# Reading a minibinder's interface on a HEAT repeat protein

The target is a HEAT repeat protein from Ferrimicrobium, and the sequence shown may be only one domain of it.

Target sequence: MPRLQSPCLLLLVRGVFNELSILLSGSREELRALLKEMPSELLAQGHRAYQSRFGPDGDMLELALADPDLRVGIAAVAAIPSERRNSELAERCMSDSSWLVVEFGAYVAGELEDRALVPRLIELAEGHDEPLVRESALASLGAIGDPRAVPLVLSALSSKNVYLRRRALVISVAFESEEIDAAVEALRDDRDAQIRQLFVDLERDPYQ

Starting minibinder, 68 residues: MKALLRLKLAALAYYGNATSAKIFREDDTYIIRLRNKKGKVAYVVFRKSKNNKRYKIIELHGSPYLLL

Backbone model:
Amino acid sequence: MPRLQSPCLLLLVRGVFNELSILLSGSREELRALLKEMPSELLAQGHRAYQSRFGPDGDMLELALADPDLRVGIAAVAAIPSERRNSELAERCMSDSSWLVVEFGAYVAGELEDRALVPRLIELAEGHDEPLVRESALASLGAIGDPRAVPLVLSALSSKNVYLRRRALVISVAFESEEIDAAVEALRDDRDAQIRQLFVDLERDPYQ
Amino acid sequence: MKALLRLKLAALAYYGNATSAKIFREDDTYIIRLRNKKGKVAYVVFRKSKNNKRYKIIELHGSPYLLL
Repeated sequence: MPRLQSPCLLLLVRGVFNELSILLSGSREELRALLKEMPSELLAQGHRAYQSRFGPDGDMLELALADPDLRVGIAAVAAIPSERRNSELAERCMSDSSWLVVEFGAYVAGELEDRALVPRLIELAEGHDEPLVRESALASLGAIGDPRAVPLVLSALSSKNVYLRRRALVISVAFESEEIDAAVEALRDDRDAQIRQLFVDLERDPYQ
Repeated sequence: MKALLRLKLAALAYYGNATSAKIFREDDTYIIRLRNKKGKVAYVVFRKSKNNKRYKIIELHGSPYLLL
């Protein structure tokens, strides 16, 4: 059973039952028409309803991604059904101009464990301007575990960026590499106190 | 370092505000329960690969935003 969301509750409180009916059970055409007239505070809900029920639609995704409220685009891509998240979608998304779409494409590539997309993921992790894209690409490389990512993981483990070192630590378990094992052990003496604390906590009994 | 310690380390690194972690094992599945100072609980579930010494994250419970 789907839970009522805050926007759905807001519609119920405001007595806008026609809009709620269209969001929950309207035809594709009714929902498209509603989205053109919908107040900004409800657009995230509207695009989520559209993508969940009708799948990827270039026109409706483009509208959602053009909205200045980032939450609208996030809701739209997050609602794409799992059965429509294939390698073609991931590849198209990773080539998009919107970092939000690229981040989603990188996530899908890891979800699929698609080894053909590993070179694209490495490129994104090394060079994309948006940190969230770089993190998503790195996480997906960990989900895939392809040895081609080992040099990148090693570089991330020695990065000046503490958050990148921490992320690399997490995904390191996906790779069989003596060099990675040694680089992880070297973090025991890391300059960052929070990284060093991980090793202290590692040896601690949780009830002591 | 032993494989179980590597899994615990990875789980602690994922949820950076965790103050304790406990490992539960069932066959090739490892469940790491994490707890923070506020008593919030999160889980990381790993599966060991049958063909090598790799581990695959197969399930996350709890919001990473609580620990970032």

Everything said here about binding, structures and outcomes alike, comes from computational prediction and not from measurement.

## The loop before strand 4 and the start of helix 1

The first variant carries R54M, in the binder loop just before strand 4, and its predicted affinity is unchanged. In the starting design, the side chain of R54 hydrogen-bonds to the backbone of the target's G145 and rests against A174. M54 gives up that hydrogen bond but lies against A174, F175 and E176. The likely reason for the draw is that added nonpolar contact offsets the lost polar one. The starting design remains the working design.

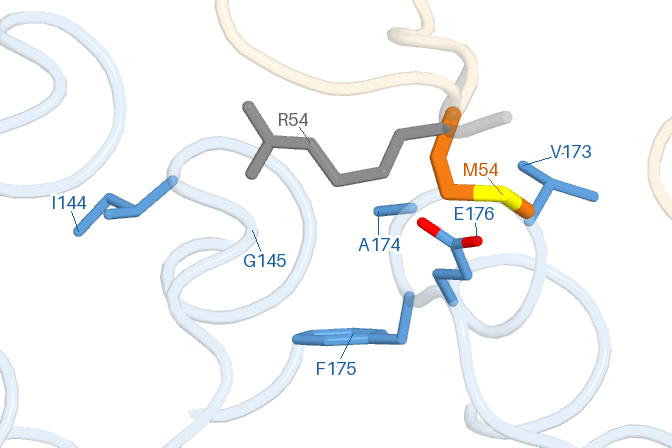
Close-up of R54M, with the old side chain in gray, the new one in orange and the target's I144, G145, V173, A174, F175 and E176 in blue. Dashes in these pictures mark polar contacts in a single prediction; the text goes by what most predictions agree on, which may be fewer bonds.

Next comes L5F, near the start of helix 1, and here predicted affinity is far lower. L5 sits against the target's L202 in the working design. With F5 the model gives no complex reliable enough to read new contacts from. Both side chains are nonpolar, so the problem is probably the size and shape of the ring. L5 stays.

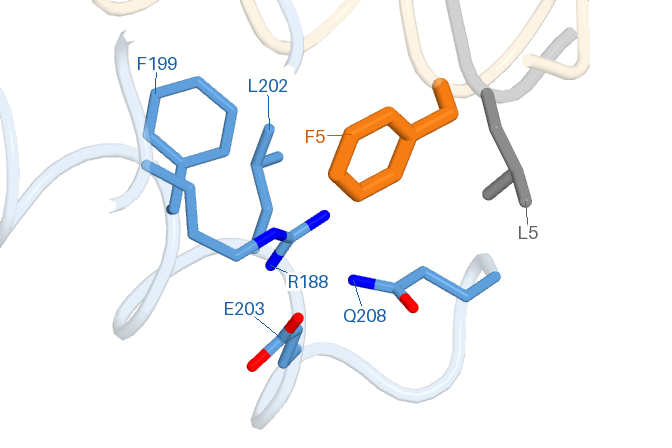
Close-up of L5F, with the target's R188, F199, L202, E203 and Q208.

## The loop at position 49 and the leucine face of helix 1

S49F changes the loop between strands 3 and 4, and predicted affinity is higher. Neither S49 nor F49 keeps a steady contact with the target, so the interface doesn't explain the gain. F49 is carried forward into the working design.

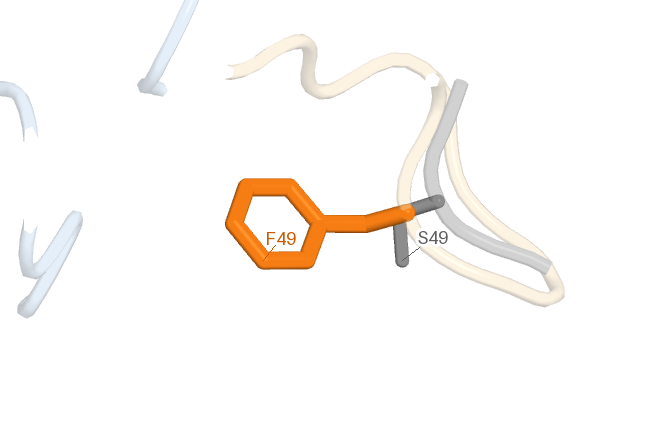
Close-up of S49F, where no target residue is close enough to be drawn.

The next variant combines L9F in helix 1, A18S in the loop after it and K56R in strand 4. Its predicted affinity is far lower. In the working design, L9 nestles among the target's L169, L198, F199 and L202, A18 only grazes D201, and K56 forms a salt bridge with E113. No dependable pose emerges for the variant. Fitting a bulkier ring at position 9 may be part of the trouble, but the three mutations can't be separated here. The working design is kept as it was.

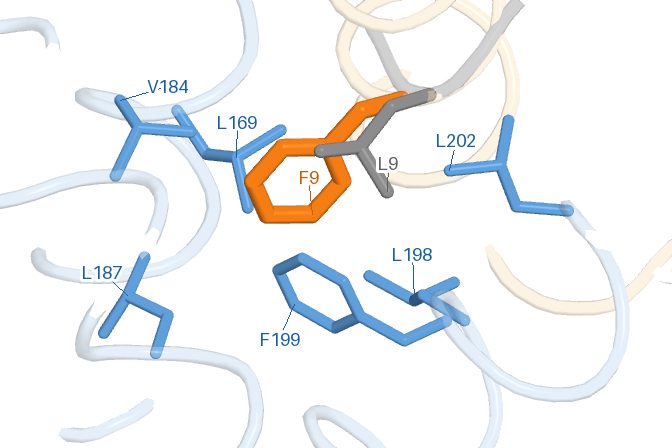
Close-up of L9F, with the variant laid onto the earlier design's pose and the target's L169, V184, L187, L198, F199 and L202 drawn.

## The turn into strand 1 and the outer side of helix 1

T19I sits at the start of strand 1, and predicted affinity stays level. T19 makes only marginal contact with the target's R204, whereas the backbone of I19 hydrogen-bonds to it, in a pose that has shifted somewhat. Since that bond comes from the backbone, the isoleucine side chain probably contributes little directly. T19 remains for now.

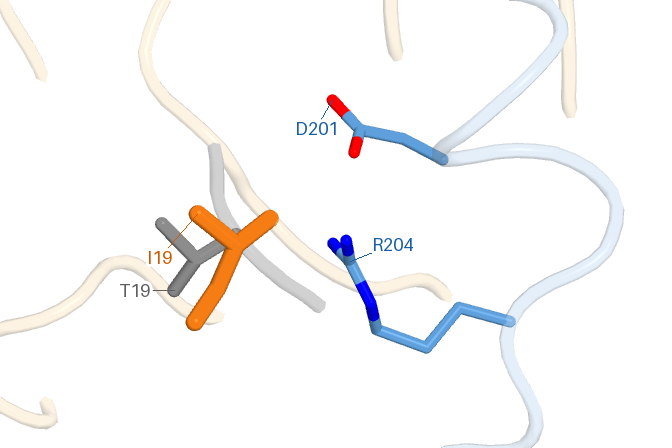
Close-up of T19I, with the target's D201 and R204.

K8Y, in helix 1, brings predicted affinity far down. K8 lies along the target's L202, in a neighborhood that also holds the acidic D201 and D205. The Y8 complex is not predicted with any confidence. Tyrosine lacks lysine's positive charge, which probably suits this acidic surroundings better than a neutral ring does. The working design still has K8.

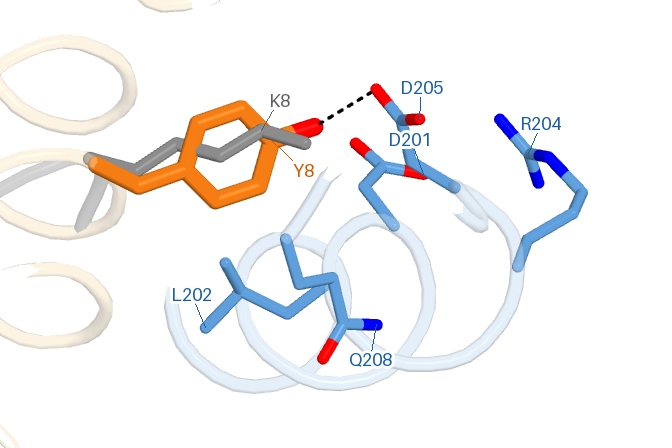
Close-up of K8Y, with the target's D201, L202, R204, D205 and Q208.

One turn further along helix 1, A10E also makes predicted affinity far lower. A10 is a small residue resting on the target's V170. With glutamate in its place, the model no longer settles on a trustworthy arrangement. A larger, charged side chain is likely a poor match for this nonpolar spot. A10 is retained.

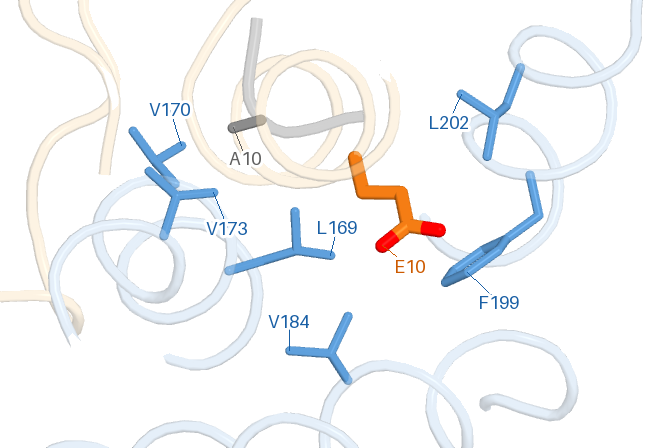
Close-up of A10E, with the variant laid onto the earlier design's pose and the target's L169, V170, V173, V184, F199 and L202 drawn.

## Strand 2 and the loop after helix 1

L34V is a mutation in strand 2, and it comes out with higher predicted affinity. Neither the leucine nor the valine has a steady target contact. The pose shifts, but the contacts at this position give no reason for the improvement. V34 joins F49 in the working design.

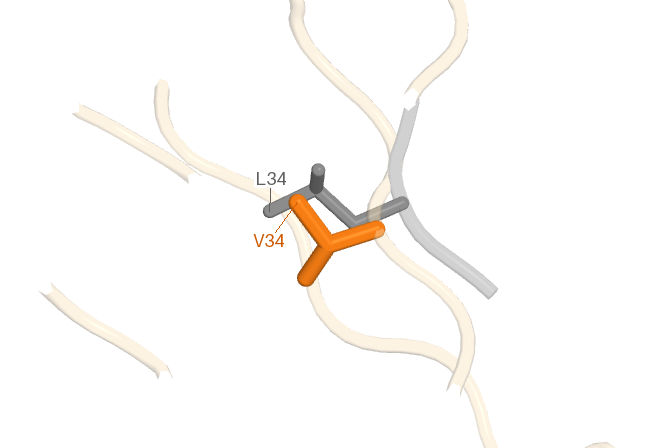
Close-up of L34V, where no target residue is close enough to be drawn.

Three mutations arrive together in the next variant: G16P in the loop after helix 1, T19I in strand 1 and H61S in the loop near the C-terminus. Predicted affinity is higher again. P16 only skims the target's R166, as G16 does. Position 19 already has its backbone hydrogen bond to R204 in the current pose, and I19 keeps it. Residue 61 has no steady contact before or after. The pose moves, and K53 now leans on the target's E176. Proline is more rigid than glycine and may steady the loop, but the gain belongs to the set and can't be assigned to any one member. All three mutations are carried forward.

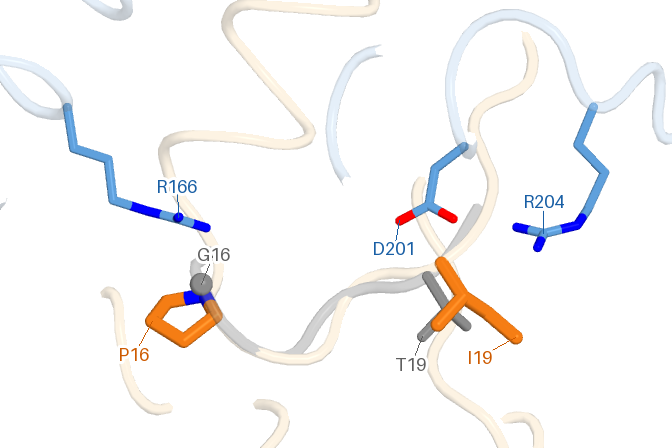
Close-up of T19I and G16P, with the target's R166, D201 and R204.

## The charged edge around E113

A variant with K8R, R54M and K56R has lower predicted affinity. R8 still lies against the target's L202 and adds a side-chain hydrogen bond to that residue's backbone. R56 keeps the salt bridge to E113 and also touches E113 and A143. M54 still rests against A174, F175 and E176, but the hydrogen bond to G145's backbone is gone. F49 picks up A174 while K53 loses E176. The lost hydrogen bond may matter, though R54M alone was neutral in the starting design, so the blame stays with the combination. The working design doesn't change.

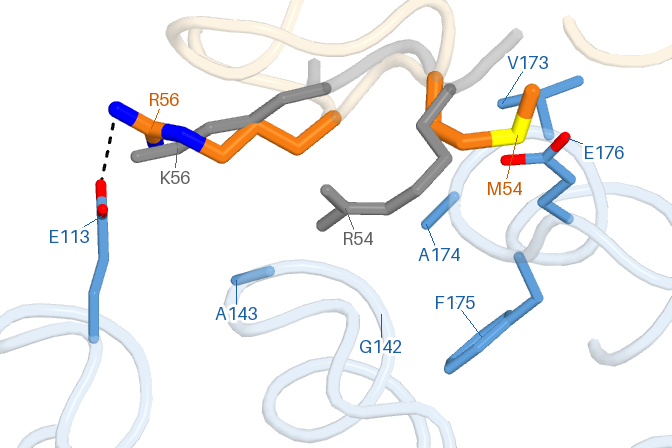
Close-up of R54M and K56R, with the target's E113, G142, A143, V173, A174, F175 and E176.

K56L tests the strand 4 position by itself, and predicted affinity is lower. K56 forms a salt bridge with the target's E113. L56 instead sits against A143 and A174, while the binder's R47 takes up a salt bridge with E113. Neither change makes up for the loss, probably because a nonpolar side chain is less at home beside an acid than a basic one is. K56 stays.

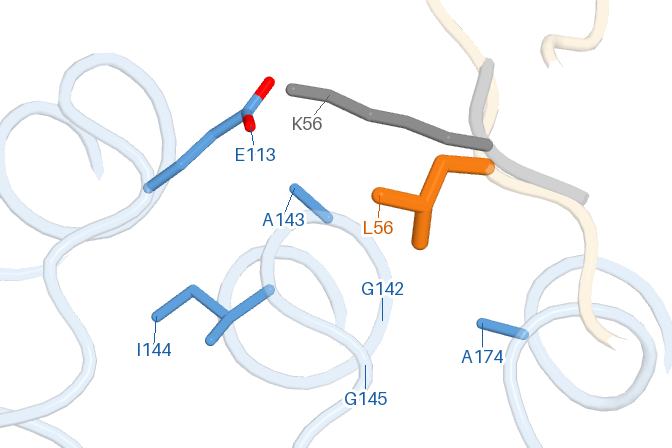
Close-up of K56L, with the target's E113, G142, A143, I144, G145 and A174.

## Small residues of helix 1, and the basic positions again

The next variant joins A10L and A13V in helix 1 with Y55F in strand 4, and its predicted affinity is far lower. In the working design A10 rests on V170, while A13 lies against L169 and its backbone hydrogen-bonds to R166. Y55 pairs backbone to backbone with V173 and also covers its side chain. The variant gives no pose firm enough to interpret. Extra bulk at the two alanines is a plausible cause, but no single mutation can be held responsible. None is adopted.

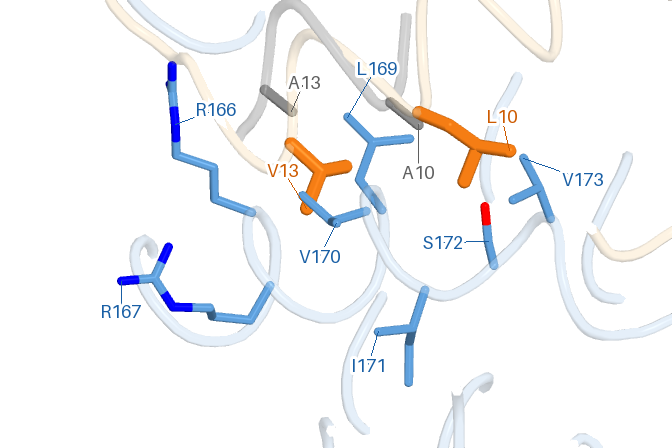
Close-up of A13V and A10L, with the variant laid onto the earlier design's pose and the target's R166, R167, L169, V170, I171, S172 and V173 drawn.

K8R and K56R return, this time with N17A in the loop after helix 1, and predicted affinity is about the same. R8 bonds to the backbone of L202, forms a salt bridge with D205 and touches L202 and Q208. R56 keeps its salt bridge to E113, adds a hydrogen bond to the backbone of A143 and lies against both residues. Position 17 has no steady contact either way. Meanwhile M1 loses L202 and K53 loses E176, which may offset the new contacts. The working design keeps its lysines and N17.

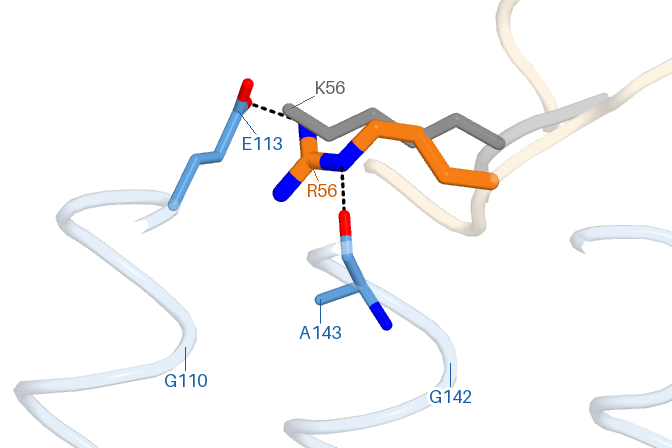
Close-up of K56R, with the target's G110, E113, G142 and A143.

## The outer strands and the aromatic of strand 3

R33E, in strand 2, leaves predicted affinity essentially where it was. R33 has no steady target contact, while E33 hydrogen-bonds to the target's Y207 and the neighboring R35 rests against the same tyrosine. Polar contacts like this often just replace contacts with water, which may be why nothing is gained. R33 remains.

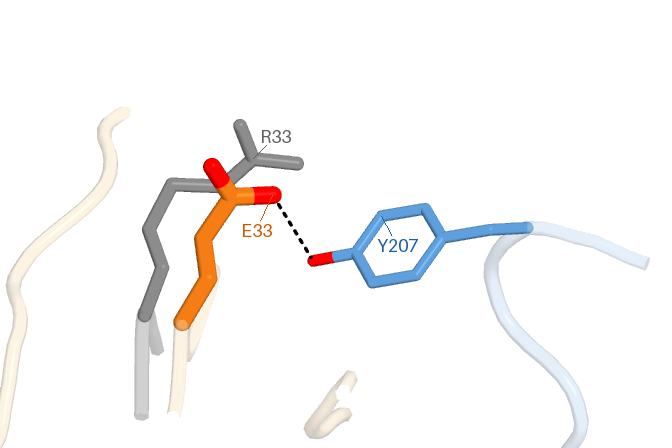
Close-up of R33E, with the target's Y207.

T29D, also in strand 2, makes no real difference to predicted affinity. Neither T29 nor D29 has a steady contact with the target. K53 loses its place against E176, apparently at little cost. T29 is kept.

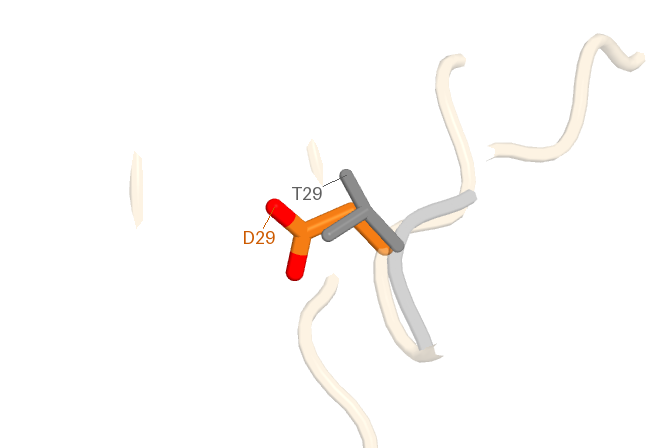
Close-up of T29D, where no target residue is close enough to be drawn.

F46E, in strand 3, sends predicted affinity far lower. F46 covers the target's V173 with an aromatic ring. With E46, no credible complex is predicted. Placing a negative charge where a nonpolar ring meets a valine is the likely fault. F46 stays in the working design.

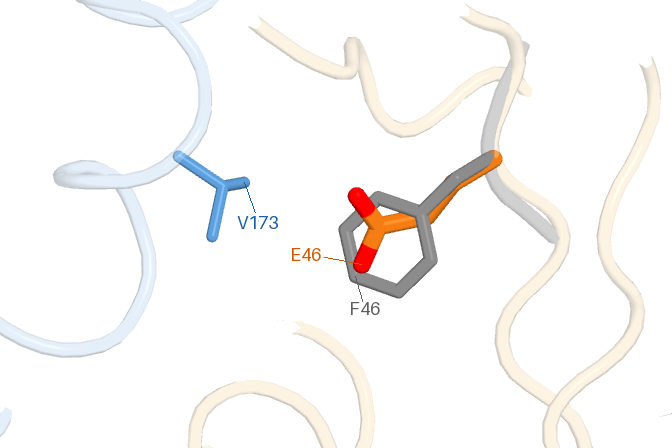
Close-up of F46E, with the variant laid onto the earlier design's pose and the target's V173 drawn.

## The final design

The best design overall is the one that carries S49F, L34V, G16P, T19I and H61S. Its predicted affinity is far higher than that of the starting design, and its modelled interface is confident.

Final design: MKALLRLKLAALAYYPNAISAKIFREDDTYIIRVRNKKGKVAYVVFRKFKNNKRYKIIELSGSPYLLL

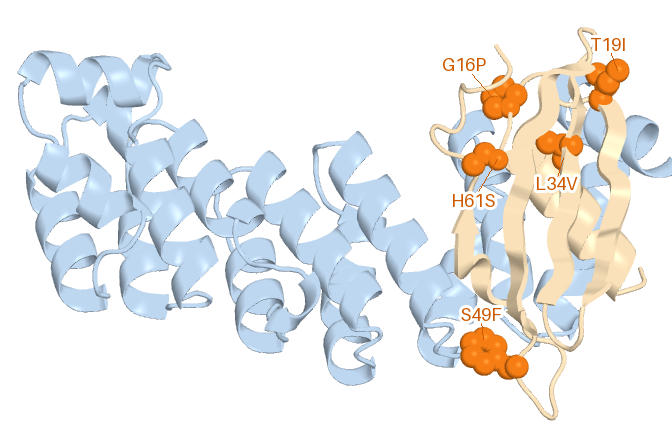
The whole final complex, with the target in pale blue, the binder in pale orange and the side chains that differ from the start as orange spheres.

## What this target wants from a binder

The predictions favor a helix with a leucine-rich face set against the target's L169, L198, F199 and L202. L5 and L9 supply much of it, along with L12. Phenylalanine at position 5 is best avoided. At position 9 it is suspect, having been tried only alongside other mutations.

Where the helix meets V170 and L169, small residues are favored at positions 10 and 13. Glutamate at 10 is clearly disfavored, while the case against A10L and A13V rests on a single combined variant. V173 calls for nonpolar cover, which F46 and Y55 provide together with L7, and a negative charge at 46 should be avoided.

Basic side chains suit the acidic spots. Position 56 wants lysine or perhaps arginine facing E113, not leucine. Position 8 wants lysine, with arginine seemingly tolerated and tyrosine disfavored. R6 reaches D181 and S172 in the final model, but it was never varied, so its importance is untested. R54 is a reasonable choice for bonding to G145's backbone, although methionine there was neutral when tried alone.

Finally, not every predicted gain comes from a new contact. F49 and V34 help without steadily touching the target, so positions outside the interface are worth exploring too. New contacts at the edge, such as those to Y207, promise little by themselves.